Client: The site centres on an arginine in a loop between helices. What can an antibody Fv make of it? The target is a DUF4224 domain-containing protein: MYLTAEQLSELTGLRPNQRAAIRRWLASRGWVFTTSATGFPQVLTRYHDARMMGQIAASQEQAAEIEPNYGAFAK

The starting Fv, numbered sequentially along each chain, is: VH: EVQLQQSGTVLARPGASVKMSCKASGYTFTDYEIHWVKQRPGQGLEWIGTIDMEEVEISYNQKFKGKAKLTAVTSASTAYMEVSSLTNEDSAVYYCTRNGSGGPNALDYWGQGTSVTVSS VL: DVLMTQTPLSLPVSLGDQASISCRSSQSLGKSKGNIFLEWYLQKPGQSPKLLIYKVSNRFSGVPDRFSGSGSGTDFTLKISRVEAEDLGVYYCFQGYVQDTFGGGTKLEIK

Structure prediction before any mutation:
Amino acid sequence: MYLTAEQLSELTGLRPNQRAAIRRWLASRGWVFTTSATGFPQVLTRYHDARMMGQIAASQEQAAEIEPNYGAFAK
Amino acid sequence: EVQLQQSGTVLARPGASVKMSCKASGYTFTDYEIHWVKQRPGQGLEWIGTIDMEEVEISYNQKFKGKAKLTAVTSASTAYMEVSSLTNEDSAVYYCTRNGSGGPNALDYWGQGTSVTVSS
Amino acid sequence: DVLMTQTPLSLPVSLGDQASISCRSSQSLGKSKGNIFLEWYLQKPGQSPKLLIYKVSNRFSGVPDRFSGSGSGTDFTLKISRVEAEDLGVYYCFQGYVQDTFGGGTKLEIK
Repeated sequence: MYLTAEQLSELTGLRPNQRAAIRRWLASRGWVFTTSATGFPQVLTRYHDARMMGQIAASQEQAAEIEPNYGAFAK
Repeated sequence: EVQLQQSGTVLARPGASVKMSCKASGYTFTDYEIHWVKQRPGQGLEWIGTIDMEEVEISYNQKFKGKAKLTAVTSASTAYMEVSSLTNEDSAVYYCTRNGSGGPNALDYWGQGTSVTVSS
Repeated sequence: DVLMTQTPLSLPVSLGDQASISCRSSQSLGKSKGNIFLEWYLQKPGQSPKLLIYKVSNRFSGVPDRFSGSGSGTDFTLKISRVEAEDLGVYYCFQGYVQDTFGGGTKLEIK
């Protein structure tokens, strides 16, 4: 089962018909999704639920970390 | 700051086409959608369609499919609308407006409008 | 398509009055509180429309707090607590949930 347009709208705060904007929102935050022939983003409900419960990390959630004597640029 | 500058008044004959422009400044053009809205003299607002600038993805009000054509030149931060097969019913002010998808996700800035008059 | 019906078509007021404008949609504009795509715009004579309220009740930047929006389901209201001369013009509701649609407009004018 994929999230509905309404569920994606609830997740992203974007309008249900803003397909391109929803794809950008998902991609920029490391969501895994496919795209339908009409351009609509397809996110599995089970994947969404697992990620929201902290069971799956974002694909680009890597943080950088190294420390010096004054303050460090955190990763 | 955010500005949508539209092209000037057009006087056209029935059966002709008109192409109007909407030049954006003060923001990253490809991060936003451009919407087009029609207003006949003394009448309300009517949504024509939307163009997403990053993907150049277009949605039309079914009423305007085949009548209006939305395009853009992203390197010039300019959206275009062409209205074809003009009749008296096409005499209107046409607005471009952007969707502030990162903020209110609403039509937060509007162009000044392009007046089109179709006369026989 | 979603039909947006505004009432009244014309609303004569005295300065300082409270004004109330109704917008009704032919179908629900979303189910989640805070994610209902209902907006209000003001068009003053000779000007482009300006955003007042988005997502039912959020005032856009620079909009005075005498403007408030409310509603849910299919019924929405814009209220102006004390009408000022600068508030006169035509008010439009707008839905962006299922293909974008404007209401027919409500003219706020001096009695």

Consultant: That arginine is Arg15, in the loop from Gly13 to Gln18. One flanking helix presents Glu6, Ser9 and Glu10, the other Arg19, Ala20, Arg23 and Arg24. I mark antibody residues VH or VL; the rest are the target's. Every structure and outcome here is computed, and none is measured.

Client: What about VH p.Asn99Leu/p.Asn105Leu, in CDR-H3?

Consultant: VH Asn99 only grazes Arg15 and Gln18, while VH Asn105 hydrogen-bonds to Gly13, Arg15 and Gln18. The pair is predicted to be advantageous and becomes the working design. VH Leu99 lies against Arg15 and Gln18, and VH Leu105 against Leu14 and Arg15, keeping its backbone bond to the arginine. Covering the loop's nonpolar carbons probably outweighs the lost hydrogen bonds.

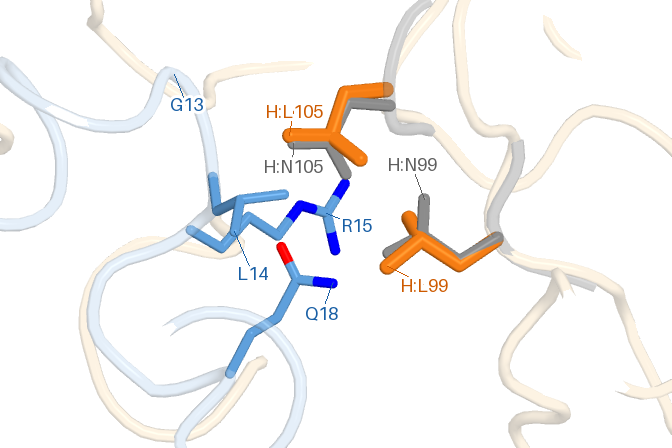
VH p.Asn105Leu/p.Asn99Leu beside Gly13, Leu14, Arg15 and Gln18, with old side chains gray, new ones orange and target residues blue. These views use one predicted model apiece and draw its polar contacts as dashes; some don't hold up in repeat predictions, and the text doesn't count them.

Client: And VH p.Ile58Pro with VL p.Gln99Gly?

Consultant: VH Ile58 bonds to Arg19 through its backbone, and VL Gln99 brushes Asn17. This design is also predicted to be advantageous, so both substitutions carry forward. VH Pro58 keeps the bond, VL Gly99 has no steady contact in this model, and VL Asp100 loses a salt bridge to Arg15. The contacts don't explain the gain.

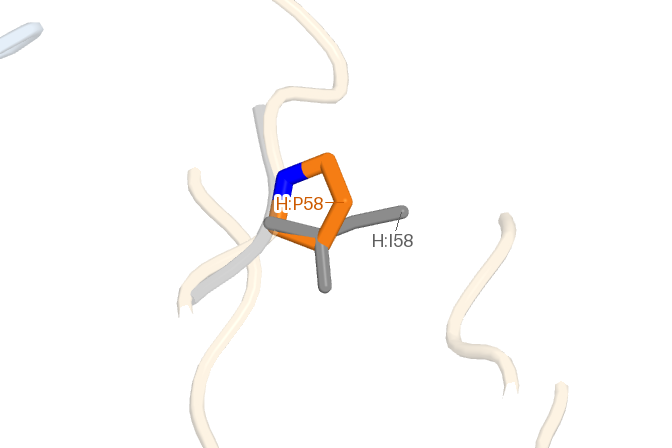
VH p.Ile58Pro, with no target residue near enough to draw.

Client: How does VH p.Glu57Tyr with VL p.Lys31Asn fare?

Consultant: VH Glu57 forms salt bridges with Arg19 and Arg23, and the VL Lys31 backbone bonds to Glu6. The change is predicted to be damaging and is dropped. VH Tyr57 only skims Arg19, while VL Asn31 rests against Glu10. Removing an acid from between arginines is a likely cost, though the VL substitution may contribute.

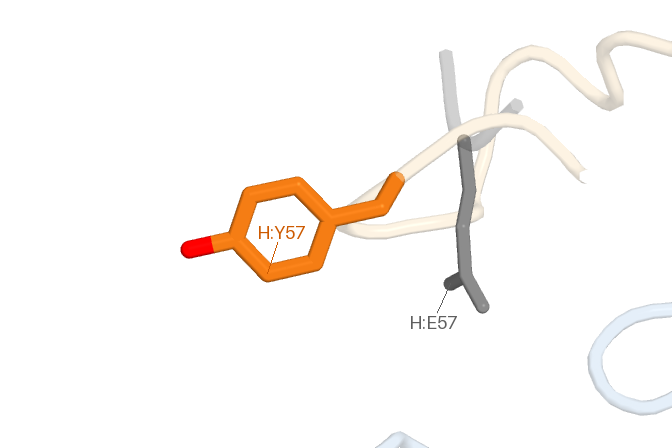
VH p.Glu57Tyr, with no target residue within drawing range.

Client: What of VL p.Phe94Tyr/p.Tyr97Arg, in CDR-L3?

Consultant: VL Phe94 hardly reaches Arg15; VL Tyr97 hydrogen-bonds to Glu6 and lies against it and Pro16. The pair is predicted to be tolerated, leaving the working design unchanged. VL Tyr94 gains a hydrogen bond to Arg15, but VL Arg97 merely leans on Glu6 and leaves Pro16. Gain and loss may cancel.

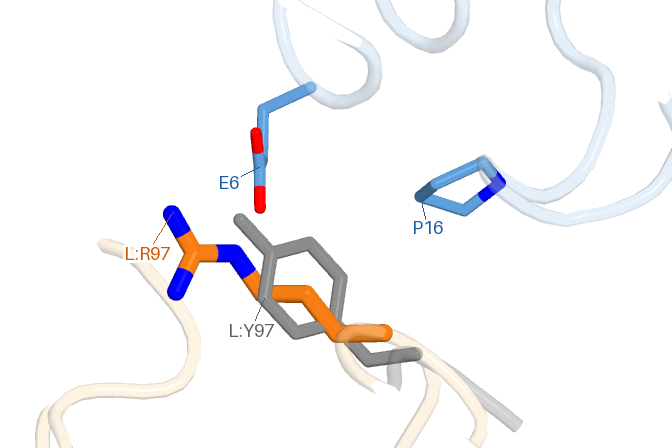
VL p.Tyr97Arg with the target's Glu6 and Pro16.

Client: Suppose we take VH p.Glu54Pro with VL p.Asp100Asn?

Consultant: VH Glu54 rests against Arg24, and VL Asp100 hydrogen-bonds to Asn17. Together the substitutions are predicted to be advantageous, and they join the working design. VH Pro54 stays against Arg24, which gains a bond to the VH Met53 backbone, while VL Asn100 only brushes Arg15 and Asn17. Proline may hold CDR-H2 in a shape that offers its backbone to the arginine.

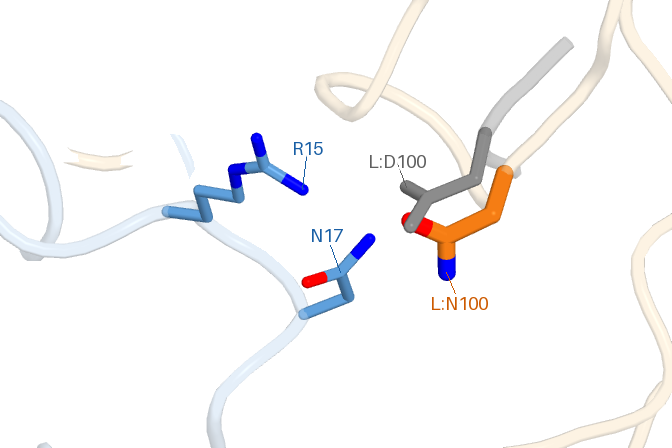
VL p.Asp100Asn with the target's Arg15 and Asn17.

Client: And VH p.Gly100Ala with VL p.Lys33Asn?

Consultant: Neither old residue touches the target steadily. The design is predicted to be tolerated, with no gain, and is set aside. The new residues make no steady contact either, which probably explains the indifference.

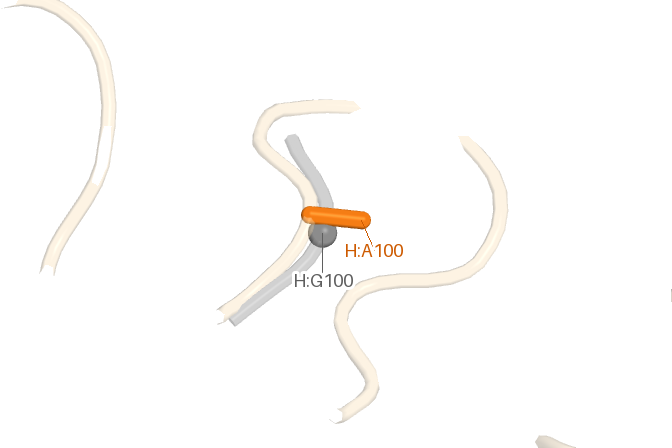
VH p.Gly100Ala, with no target residue close enough to show.

Client: What happens with VH p.Tyr32Asn and VL p.Phe60Asp?

Consultant: Both aromatic residues lack lasting target contacts. Replacing them is predicted to be tolerated, and the working design stays. Their polar replacements also remain clear of the target, so these positions seem to matter little to the interface.

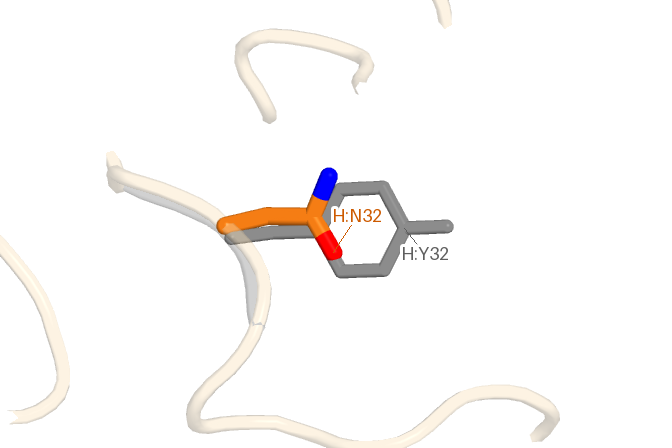
VH p.Tyr32Asn, with no target residue near enough to appear.

Client: How about VH p.Asp52Thr with VL p.Gly96Ile?

Consultant: VH Asp52 sits against Ala20 and forms a salt bridge with Arg24; VL Gly96 lightly touches Arg15, Pro16 and Asn17. This is predicted to be severely damaging and is discarded. VH Thr52 keeps Ala20 but loses the salt bridge, and the VH Met53 bond to Arg24 goes too. VL Ile96 presses against Arg15. Either the missing charge or bulk in place of glycine could be responsible.

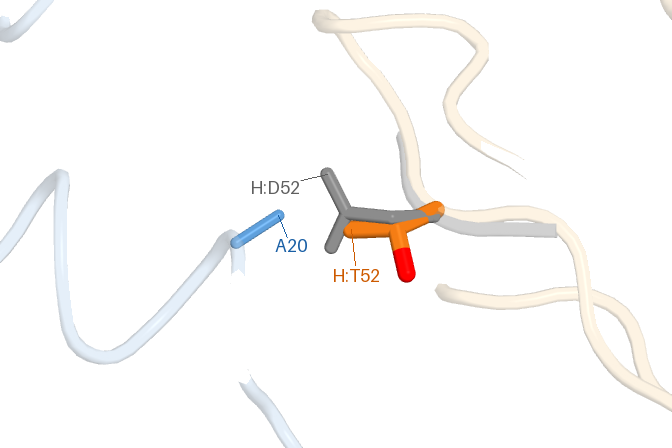
VH p.Asp52Thr beside the target's Ala20.

Client: And VL p.Asn35Leu/p.Tyr97Trp?

Consultant: VL Asn35 hydrogen-bonds to Ser9, and VL Tyr97 covers Glu6 and Pro16. The pair is predicted to be tolerated but isn't adopted. VL Leu35 meets Glu10 and Gly13, while VL Trp97 keeps the tyrosine's partners and adds Ser9. Broader surface contact apparently just repays the lost hydrogen bond.

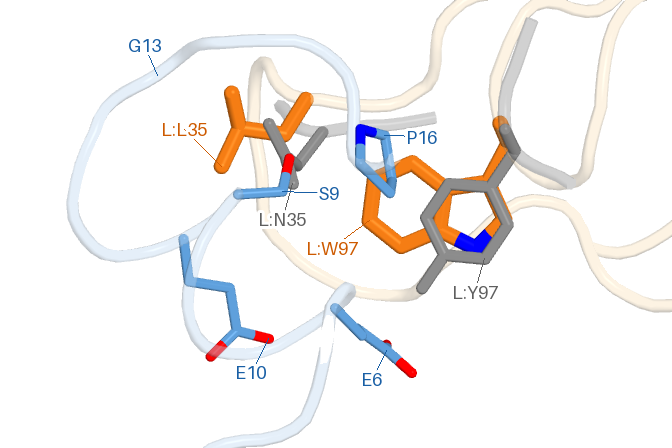
VL p.Tyr97Trp/p.Asn35Leu with Glu6, Ser9, Glu10, Gly13 and Pro16.

Client: What if VH p.Pro54Glu and VL p.Gly99Gln restore those starting residues?

Consultant: VH Pro54 lies against Arg24, and in the working design the VL Gly99 backbone bonds to Asn17. Going back is predicted to be damaging, so proline and glycine stay. VH Glu54 still touches Arg24, but the VH Met53 bond disappears and VL Gln99 only grazes Asn17. Both positions may work through backbone shape, although their effects aren't separated.

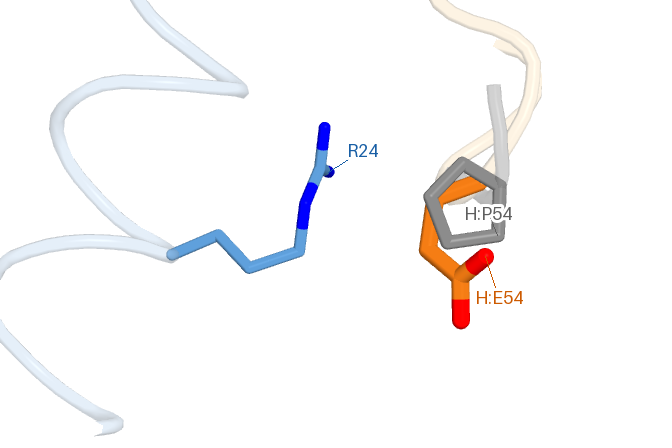
VH p.Pro54Glu beside the target's Arg24.

Client: And VH p.Leu105Asn with VL p.Tyr97Gln?

Consultant: VH Leu105 covers Leu14 and Arg15, with a backbone bond to the latter; VL Tyr97 covers Glu6 and Pro16. These substitutions are predicted to be damaging and aren't kept. VH Asn105 hydrogen-bonds to Gly13 and Arg15, while VL Gln97 scarcely reaches Glu6 or Pro16. Again, extra hydrogen bonds seem a poor trade for close nonpolar contact.

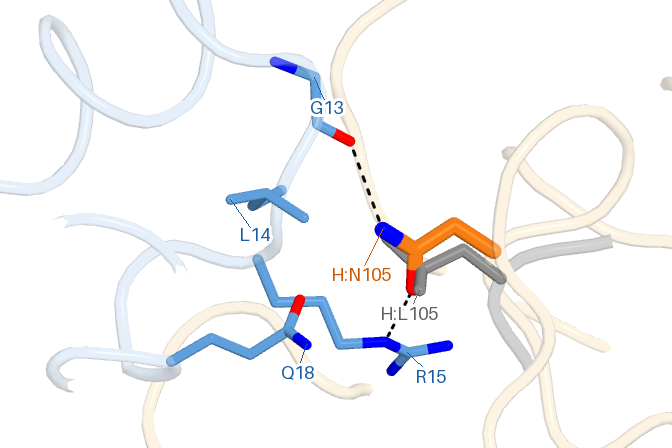
VH p.Leu105Asn with Gly13, Leu14, Arg15 and Gln18.

Client: What does VH p.Glu55Tyr/p.Ala106Glu do?

Consultant: VH Glu55 touches Ala20 and pairs with the charge of Arg24, and VH Ala106 brushes Arg15. The combination is predicted to be highly damaging and is dropped. The pose shifts: VH Tyr55 moves to Arg23, Thr35 and Gly39, and VH Glu33 loses Gln18. VH Glu106 still only brushes Arg15, so its charge may be poorly accommodated, though either substitution could drive the shift.

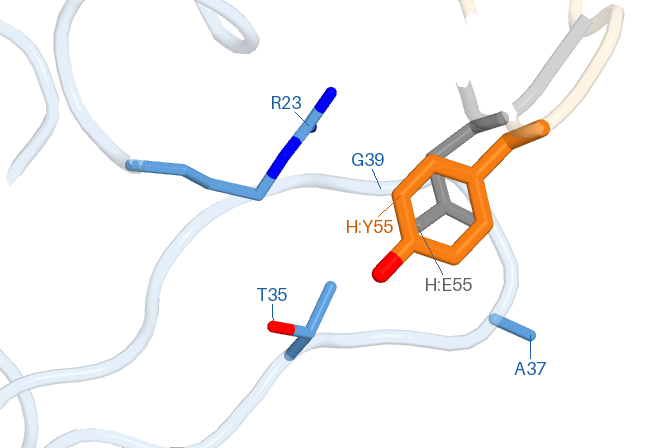
VH p.Glu55Tyr with Arg23, Thr35, Ala37 and Gly39.

Client: How about VH p.Glu57His with VL p.Tyr97Phe?

Consultant: VH Glu57 bridges Arg19 and Arg23, and VL Tyr97 rests on Glu6 and Pro16. The design is predicted to be severely damaging and goes no further. VL Phe97 keeps the same partners, but VH His57 has no steady contact, and VH Pro58 and VH Ser59 lose their bonds to Arg19. As with tyrosine at VH 57, the missing acid is the likelier cause.

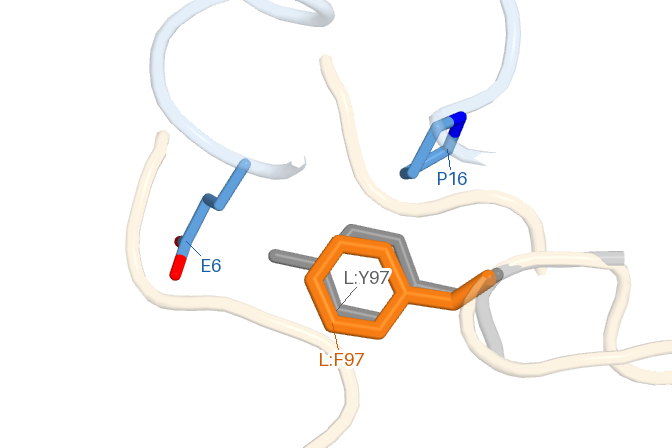
VL p.Tyr97Phe with the target's Glu6 and Pro16.

Client: And VH p.Glu33Ala/p.Leu99Gln?

Consultant: Both old residues lie against Gln18, and VH Glu33 also hydrogen-bonds to it. Replacing them is predicted to be strongly damaging, so both stay. VH Ala33 hardly reaches Gln18. VH Gln99 bonds to it and touches Arg15, but VH Leu105 no longer lies against that arginine. The new bond apparently cannot replace the snug fit around the loop.

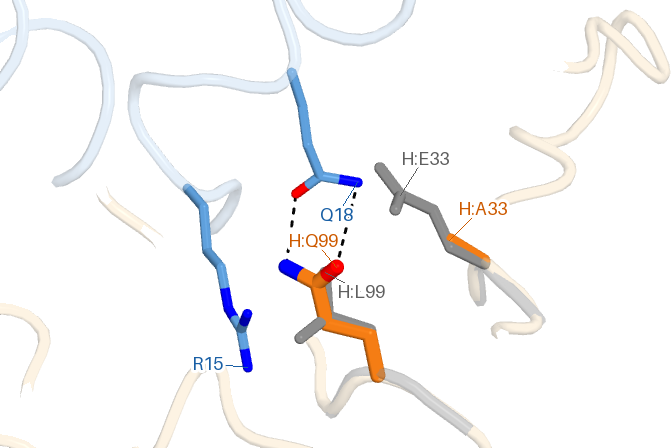
VH p.Leu99Gln/p.Glu33Ala with the target's Arg15 and Gln18.

Client: What about VH p.Pro54Trp/p.Glu55Tyr?

Consultant: VH Pro54 touches Arg24; VH Glu55 touches Ala20 and forms a salt bridge with Arg24. The pair is predicted to be tolerated, without displacing the working design. VH Trp54 keeps Arg24 and reaches the stretch from Ile66 to Asn69, while VH Tyr55 lies against Ala20 and Arg24. VH Asp31 takes over from VH Asp52 in pairing with Arg24. These gains probably offset the losses, so tyrosine at VH 55 isn't always costly.

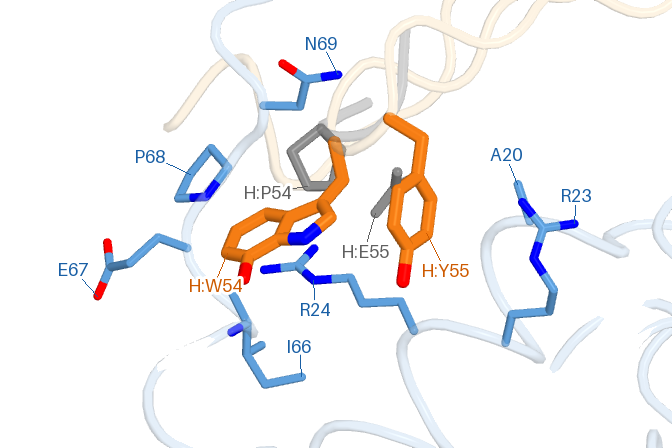
VH p.Pro54Trp/p.Glu55Tyr with Ala20, Arg23, Arg24 and Ile66 to Asn69.

Client: And VH p.Met53Phe/p.Leu99Val?

Consultant: The VH Met53 backbone bonds to Arg24, and VH Leu99 lies against Gln18. This design is predicted to be damaging and is set aside. VH Phe53 keeps the bond, but VH Val99 meets Arg15 instead, and VH Glu57 and VH Pro58 lose their links to Arg19. Valine may be too short, or phenylalanine may disturb CDR-H2.

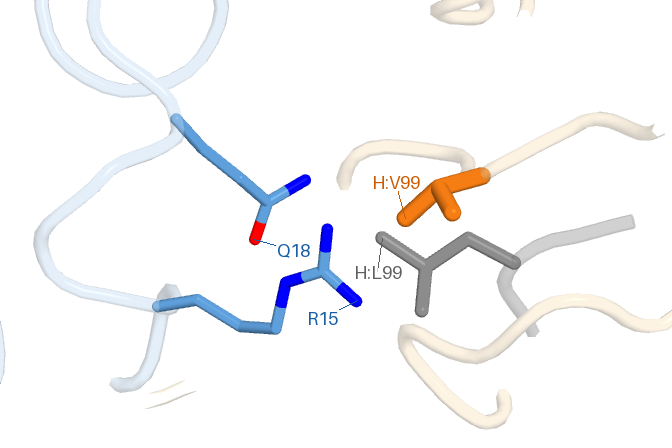
VH p.Leu99Val with the target's Arg15 and Gln18.

Client: How does VH p.Leu99Phe with VL p.Ser32Asp fare?

Consultant: VH Leu99 rests on Gln18, and VL Ser32 grazes Glu10. The substitutions are predicted to be damaging and aren't retained. VH Phe99 touches Arg15 and Gln18, but VH Leu105 no longer lies against Leu14 or Arg15. VL Asp32 has no steady contact. The ring may crowd its neighbours, and Glu10 may repel the aspartate.

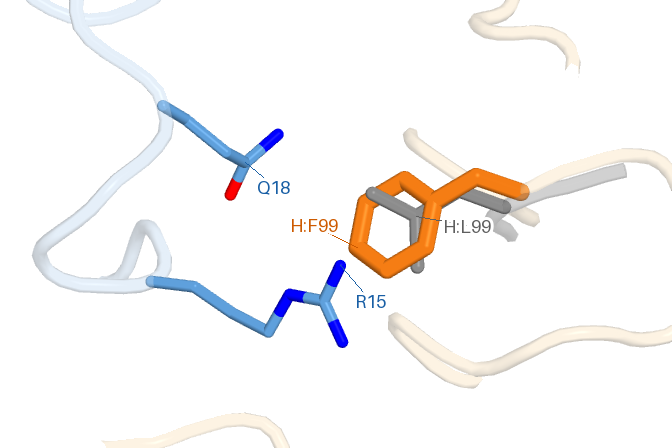
VH p.Leu99Phe with the target's Arg15 and Gln18.

Client: Which design comes out best overall?

Consultant: The one carrying VH p.Glu54Pro/p.Ile58Pro/p.Asn99Leu/p.Asn105Leu and VL p.Gln99Gly/p.Asp100Asn. It is predicted to be far better than the start, with moderate confidence in the modelled interface. Its sequence is: VH: EVQLQQSGTVLARPGASVKMSCKASGYTFTDYEIHWVKQRPGQGLEWIGTIDMPEVEPSYNQKFKGKAKLTAVTSASTAYMEVSSLTNEDSAVYYCTRLGSGGPLALDYWGQGTSVTVSS VL: DVLMTQTPLSLPVSLGDQASISCRSSQSLGKSKGNIFLEWYLQKPGQSPKLLIYKVSNRFSGVPDRFSGSGSGTDFTLKISRVEAEDLGVYYCFQGYVGNTFGGGTKLEIK

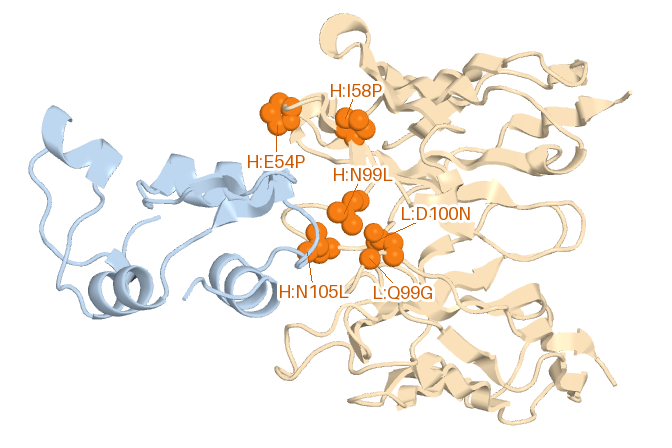
The whole final complex, with the target pale blue, the Fv pale orange and side chains that differ from the start as orange spheres.

Client: So what does this target want from a binder?

Consultant: Since the substitutions come in pairs, individual preferences are inferences. Around the loop, the predictions favor leucines at VH 99 and VH 105, with VH Glu33 holding Gln18, VL Glu39 pairing with Arg15, and VL Phe37 covering Arg15 and Pro16. For Arg19, Arg23 and Arg24, they favor an acidic CDR-H2, especially VH Glu57 and probably VH Asp52. Prolines at VH 54 and VH 58 and glycine at VL 99 accompany useful backbone bonds. The Glu6 side is more forgiving, accepting tyrosine, tryptophan or arginine at VL 97.

The predictions argue against removing the acids at VH 33, 52 or 57, trading the leucines for polar residues, or resizing VH 99. Bulk at VL 96 and charge at VH 106 are also suspect.